Client: Here are the two sequences.
The target, the sulfur relay protein DsrH from Gammaproteobacteria: MTLHTLNRAPSNAALLADCLRACSSGDTLLLIEDGAYCALAGQPIAWPIGVTVCALAADVAARGLDNRLASSIEQVDDAGFVQLCCEHARVISWY
The starting nanobody: EVQLVESGGGVVQPGGSLRLSCVASRIDFSTEIMAWYRQTPGNQRDWLATILHTGRQFYADSVKGRFTVSRDNAKNTVYLQMNSLRPEDTALYYCRDMNDGYWGQGTLVTVSS

In silico complex, binder last:
């Protein structure tokens, strides 16, 4: 299981596409910084089957997105981010 | 094989400061997420701070405002600046490479009058 972090907005379509292509079933994708915009409801993003998609709560709040996320995307706090790093065999950063 | 070597621990009075260093070898340090943990006898290692490859920092509530994590990629080194130290900060301090889960051997910090 791999933890992926993505820190660019969905306007960086090439990075998002590369990240999604690299995800495998059982992986987690954590949206951080401007990647939190990928979590907005109504974004036309096909999330990979079997991949847990989360957003970092601090980055959601900093961007004013708290009530605007797709219902399928959970938020994690800073301690939750560290816990995800511990629970996955490796971490890959997409930036 | 990856090696992480902590240093800078020692004995300090309450209210004092210490700067810990962790030197990494055999990794591309500039791409790694690095973290600091501490451990008291009989307890699990507690997370303190994390620094992303981009320099973004995260802190546990217990140390926020007193500890600062930083990195120098040219030296393959992550630092923990510890200020306003308290007796309860006495512990063995470890650095960790979060990408692959490697641990250092630890450096002892003792805060006592």
């Amino acid at each position: 299981m791999t933890l992926h972090t993505l820190n660019r907005a969905p306007s960086n379509a090439a990075l998002l596409a590369d990240c999604l292509r690299a995800c495998s079933s059982g992986d987690t994708l954590l949206l951080i910084e401007d990647g939190a915009y990928c979590a907005l409801a109504g974004q036309p993003i096909a999330w990979p089957i079997g991949v847990t998609v989360c957003a970092l709560a601090a980055d959601v709040a900093a961007r004013g997105l708290d009530n605007r996320l797709a219902s399928s995307i959970e938020q994690v706090d800073d301690a939750g981010f560290v816990q995800l790093c511990c629970e996955h065999a490796r971490v890959i950063s997409w930036y | 094989e990856v090696q992480l070597v902590e240093s800078g621990g020692g004995v300090v009075q309450p209210g004092g400061s210490l700067r810990l260093s962790c030197v990494a070898s055999r990794i591309d340090f500039s791409t790694e997420i690095m973290a600091w943990y501490r451990q008291t006898p009989g307890n699990q290692r507690d997370w303190l701070a994390t620094i992303l490859h981009t320099g973004r920092q995260f802190y546990a509530d217990s140390v926020k405002g007193r500890f600062t994590v930083s990195r120098d990629n040219a030296k393959n080194t992550v630092y923990l600046q510890m200020n306003s130290l308290r007796p309860e900060d006495t512990a063995l301090y470890y650095c960790r490479d979060m990408n692959d889960g490697y641990w250092g051997q630890g450096t002892l910090v003792t805060v006592s009058s």
Where do they meet?

Consultant: The site spans target helices carrying D59, D78, F81, V82 and C85, strands carrying T5, V91 and S93, and loops carrying E33 and Y95. The nanobody, numbered sequentially, engages it mainly through CDR2, CDR3 and framework W47. All structures and binding effects here are predictions from assessing modelled interfaces, not measurements.

Client: What does I33F + L52P do to the binder?

Consultant: The calculation strongly disfavors it. Originally, I33 grazes target F81, V91 and S93, while L52 rests against F81. The variant has no reliable pose. Proline may distort CDR2, but either change could be responsible.

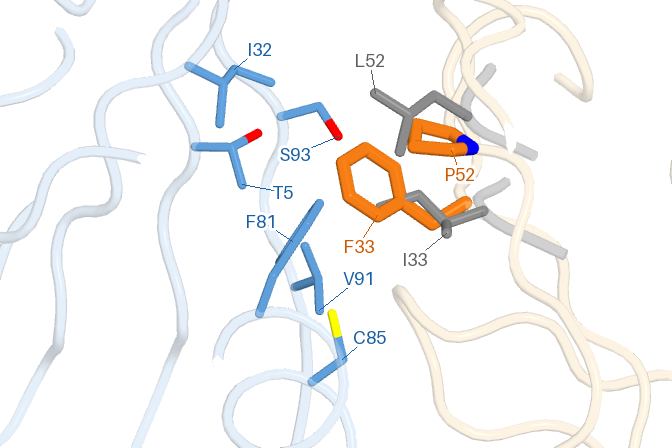
I33F + L52P near target F81, V91 and S93, with old side chains gray, new ones orange and target residues blue. Dashes in these pictures mark polar contacts in a single prediction; some don't hold up in repeat predictions, and the text doesn't count them.

Client: And R56Q + R96F?

Consultant: It is a much poorer predicted binder, again without a dependable pose. Neutral glutamine cannot keep R56's salt bridges to target E33 and D59, a plausible cost, though R96, which brushes target C86, changes too.

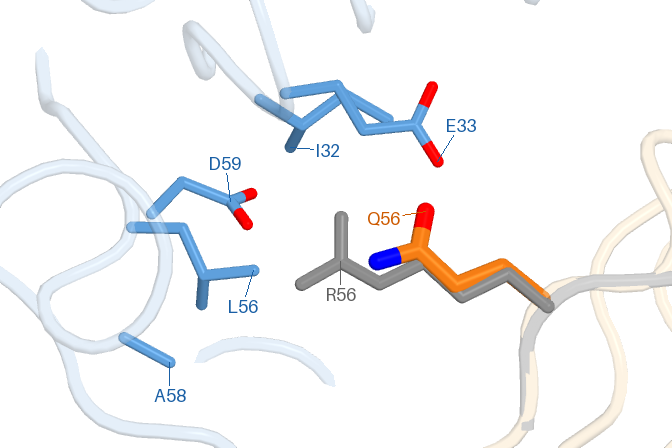
R56Q, overlaid on the earlier pose, near target E33 and D59.

Client: How about I33L + F58L?

Consultant: This is expected to enhance affinity and becomes the current lead. L33 settles against target F81, while L58 keeps target D78 and F81 but releases L56. Binder N99 now nestles against target V91, and R56 loses target E33. The leucines may fit better around F81, though neither earns the credit alone.

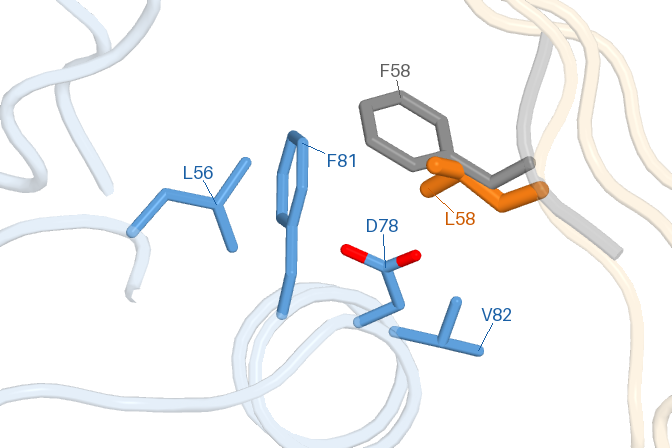
F58L beside target L56, D78 and F81.

Client: What about E32D + M98F?

Consultant: The candidate is disfavored by the calculation. Binder position 32 makes no lasting contact either way, and F98 meets target C85 as methionine does. However, neighboring N99 loses its backbone-to-backbone hydrogen bond with target V91, so the bulky ring may displace CDR3.

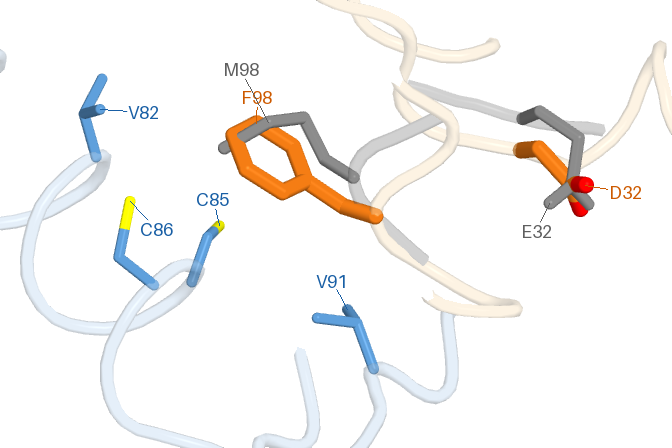
M98F + E32D, with target C85 and V91.

Client: And L33Y?

Consultant: That gives a better predicted binder, which takes over as the current lead. Leucine leans only on target F81; tyrosine also covers V91 and S93 and hydrogen-bonds to T5. A ring tipped with a hydroxyl seems to suit this mixed greasy and polar patch. Binder R56 also regains its bridge to target E33.

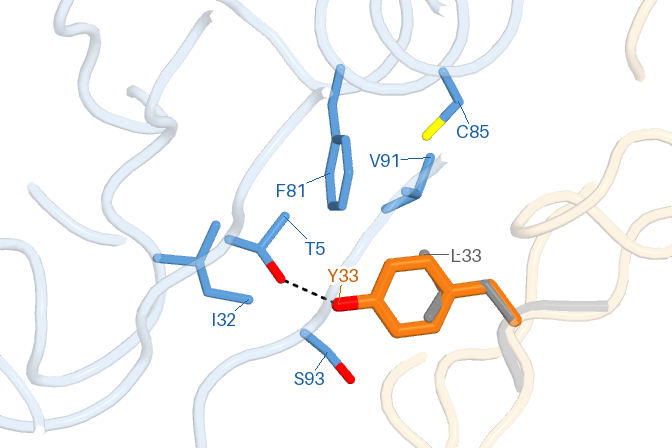
L33Y among target T5, F81, V91 and S93.

Client: What happens with N99D?

Consultant: It is expected to reduce affinity sharply, and no convincing pose emerges. N99 lies against target V91 and hydrogen-bonds to its backbone. Aspartate has a similar shape, but its side chain cannot donate a hydrogen bond and probably brings unwelcome negative charge.

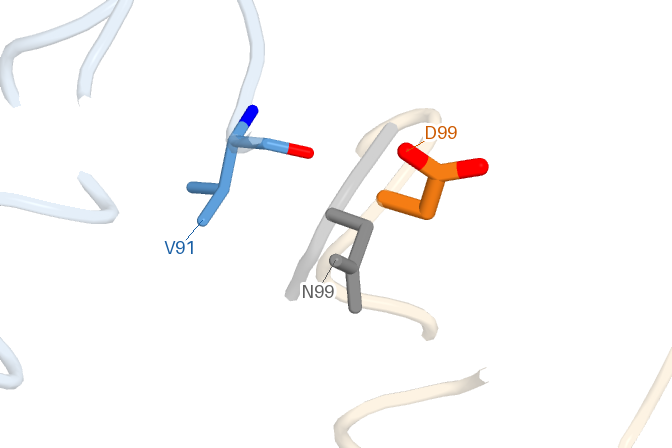
N99D, overlaid on the earlier pose, beside target V91.

Client: And R96Y + N99G?

Consultant: The calculation heavily disfavors the pair. G99 retains the backbone pairing with target V91 but has no side chain to lay against it, and Y96 loses arginine's faint contact with target C86. Either loss could matter.

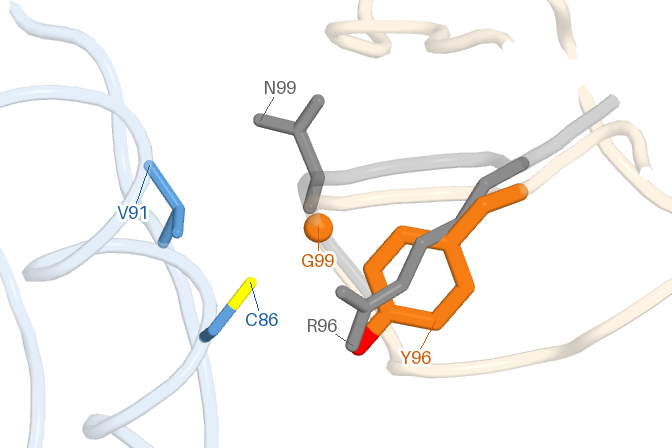
N99G + R96Y near target C86 and V91.

Client: How does L58I fare?

Consultant: It is a poorer predicted binder. Both side chains contact target D78 and F81, but binder W47 loses target A79. Isoleucine branches closer to the backbone, which may disturb the neighboring fit.

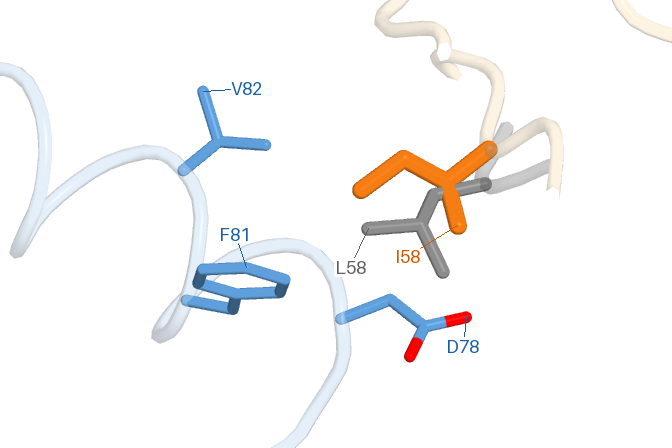
L58I beside target D78, F81 and V82.

Client: And N99K?

Consultant: The calculation favors it, so it joins Y33 and L58 in the current lead. Lysine gives up the hydrogen bonds to target V91 but still lies along that residue, and its length apparently lets it bond to target S93. Binder Y33 trades packing against S93 for a hydrogen bond and gains target C85. Binder T54 now touches target E33, while R56 loses that bridge.

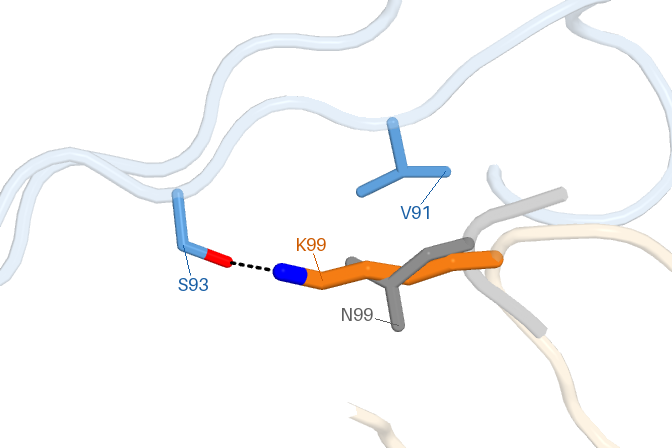
N99K beside target V91 and S93.

Client: What does R56N do?

Consultant: Predicted affinity falls steeply, and the binder cannot be placed with confidence. Short, neutral asparagine cannot replace the salt bridge to target D59, suggesting that arginine's charge and reach matter.

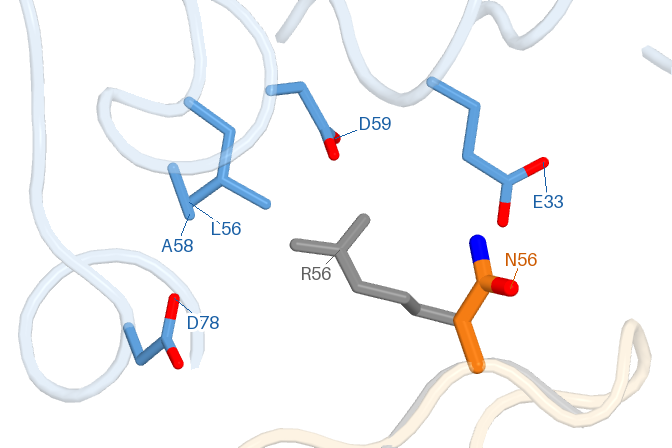
R56N, overlaid on the earlier pose, near target E33, D59 and D78.

Client: And Y33I, restoring the starting residue?

Consultant: It is a far poorer predicted binder. Tyrosine hydrogen-bonds to target T5 and S93 and presses against F81, C85 and V91. Isoleucine merely skims V91 and S93, presumably leaving the patch underfilled.

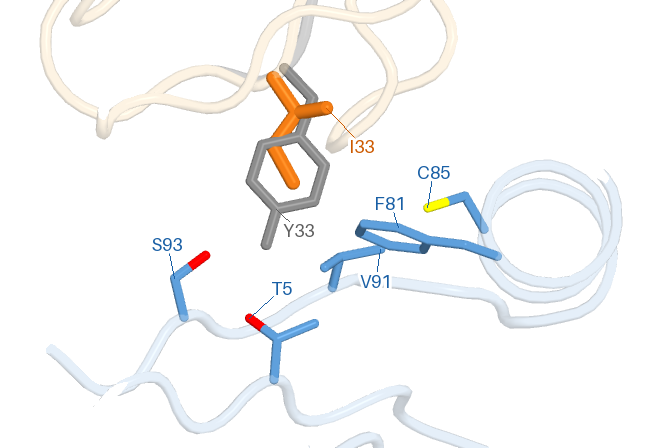
Y33I among target T5, F81, C85, V91 and S93.

Client: What about L58I with K99 now in place?

Consultant: Here it is strongly disfavored by the calculation. Isoleucine keeps target D78 but loses F81, while binder W47 loses target D78 and T54 stops resting against target E33. Leucine's shape seems important in both backgrounds.

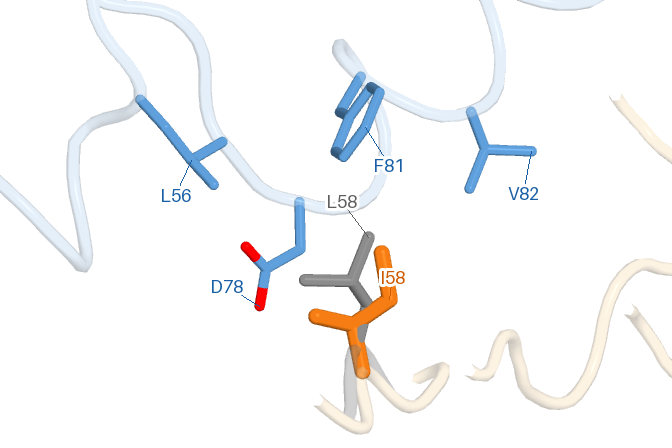
L58I near target L56, D78 and F81.

Client: And L52F + R56Y?

Consultant: Expect a large reduction in affinity, with no trustworthy pose. Tyrosine cannot form arginine's salt bridge to target D59, and phenylalanine may crowd target F81 where leucine fits. Their effects cannot be separated.

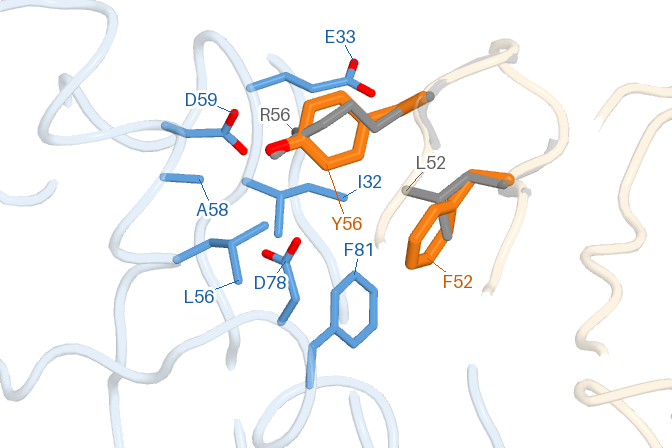
R56Y + L52F, overlaid on the earlier pose, near target D59 and F81.

Client: How about T31Q + R96G?

Consultant: This candidate is a much poorer predicted binder. The light contacts of T31 with target Y95 and R96 with target C86 vanish, and binder Y33 loses target F81 and its hydrogen bonds to T5 and S93. Perhaps the replaced residues help position the loops.

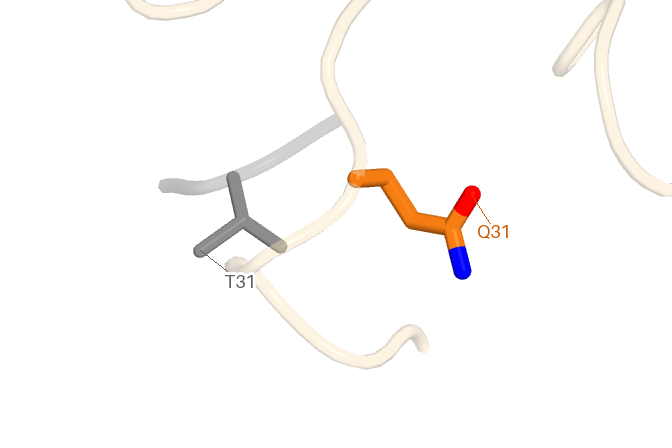
T31Q, with the old binder overlaid on the new pose and no target residue close enough to draw.

Client: And Y59L + R96S?

Consultant: The calculation disfavors it by a wide margin. Binder position 59 goes from grazing target D78 to a backbone hydrogen bond with it, while S96 loses target C86. R56 gains a bridge to target E33 and K99 a bond to target A89. Probably outweighing these gains, binder D61 approaches like-charged target D77, and binder Y33, H53 and T54 lose links to target T5, Y95 and E33, respectively.

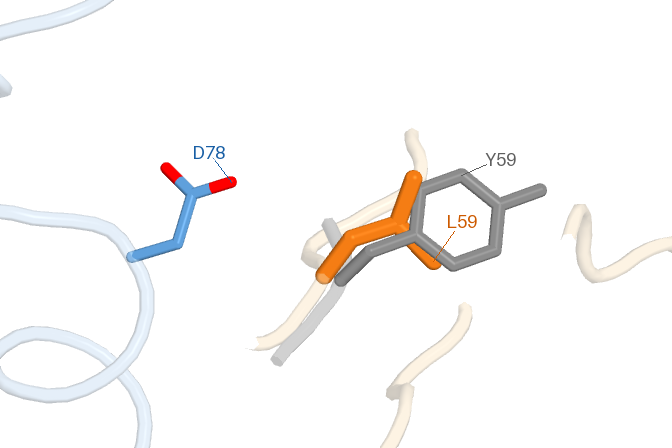
Y59L beside target D78.

Client: What does L58M do?

Consultant: It is expected to reduce affinity. Methionine keeps target D78 and F81, and binder R56 gains a salt bridge to D78 as W47 loses contact there. The contacts alone do not clearly explain the decline.

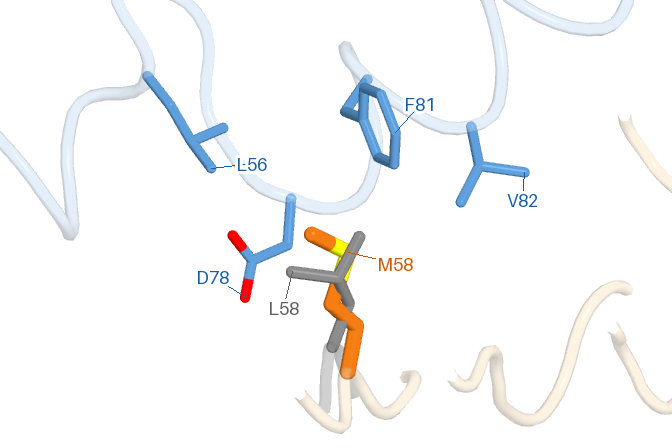
L58M beside target D78, F81 and V82.

Client: And T31Y + K99G?

Consultant: The result is a far poorer predicted binder. Y31 makes fuller contact with target Y95, and G99 restores backbone pairing with target V91, but lysine's packing there and its bond to S93 disappear. Binder Y33 shifts from target C85 toward S93, while W47 and T54 lose links to target D78 and E33. Losing lysine is a plausible cause, though not an isolated one.

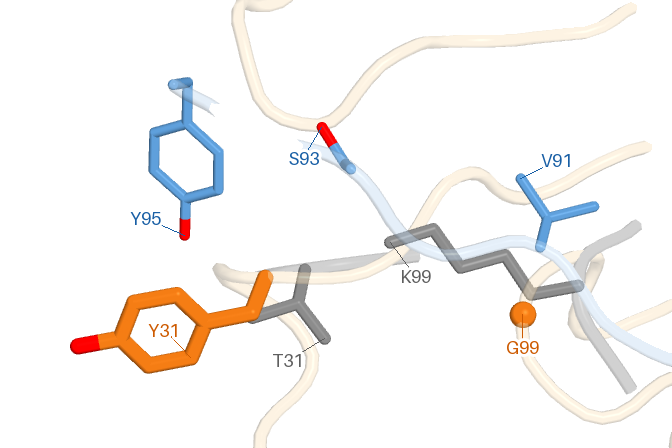
K99G + T31Y near target V91, S93 and Y95.

Client: What about L58R?

Consultant: The calculation strongly disfavors it and yields no reliable pose. Although target D78 offers an opposite charge, leucine also contacts F81, and a long, charged side chain probably suits that hydrophobic surface badly.

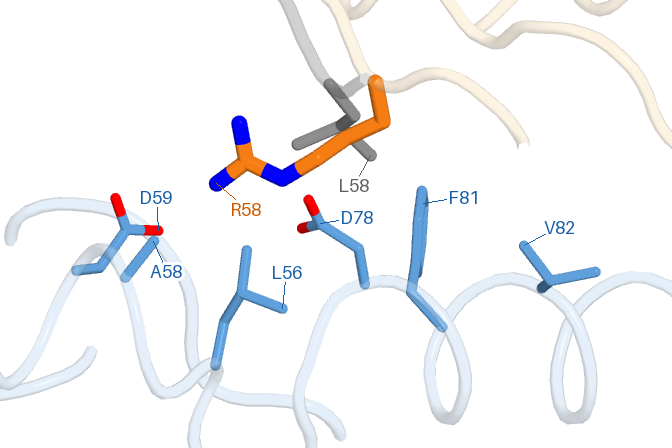
L58R near target D59, D78 and F81.

Client: Which design comes out best overall?

Consultant: The current lead, carrying I33Y + F58L + N99K. It is a far better predicted binder than the start, although its modelled interface is only moderately certain.
Its sequence: EVQLVESGGGVVQPGGSLRLSCVASRIDFSTEYMAWYRQTPGNQRDWLATILHTGRQLYADSVKGRFTVSRDNAKNTVYLQMNSLRPEDTALYYCRDMKDGYWGQGTLVTVSS

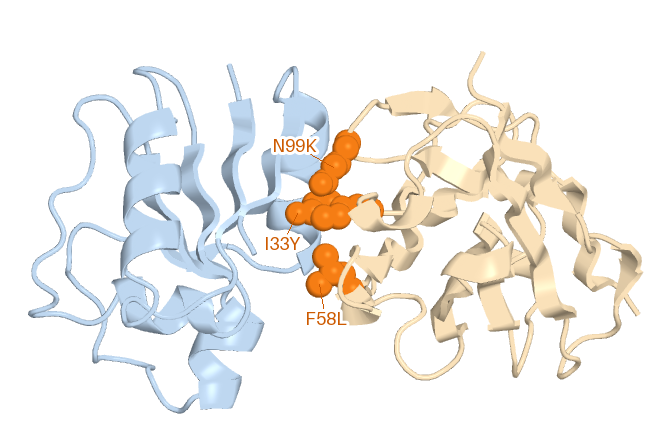
The final complex, with the target pale blue, the binder pale orange and side chains that differ from the start as orange spheres.

Client: So what does this target want from a binder?

Consultant: The predictions favor close cover of target F81 and its neighbors, with polar partners around the edge. On the binder, that means tyrosine at 33 to cover F81, C85 and V91 and bond to T5 and S93; leucine at 58 against D78 and F81; arginine at 56 to pair with D59; and lysine at 99 to lie along V91 and reach S93. Binder W47, L52, H53 and T54 complete the modelled interface.

The predictions argue against isoleucine at 33, shortening and neutralizing R56, isoleucine, methionine or arginine at 58, and aspartate at 99. Replacing L52 or R96, or placing glycine at 99, also looks risky, but that evidence comes only from paired changes.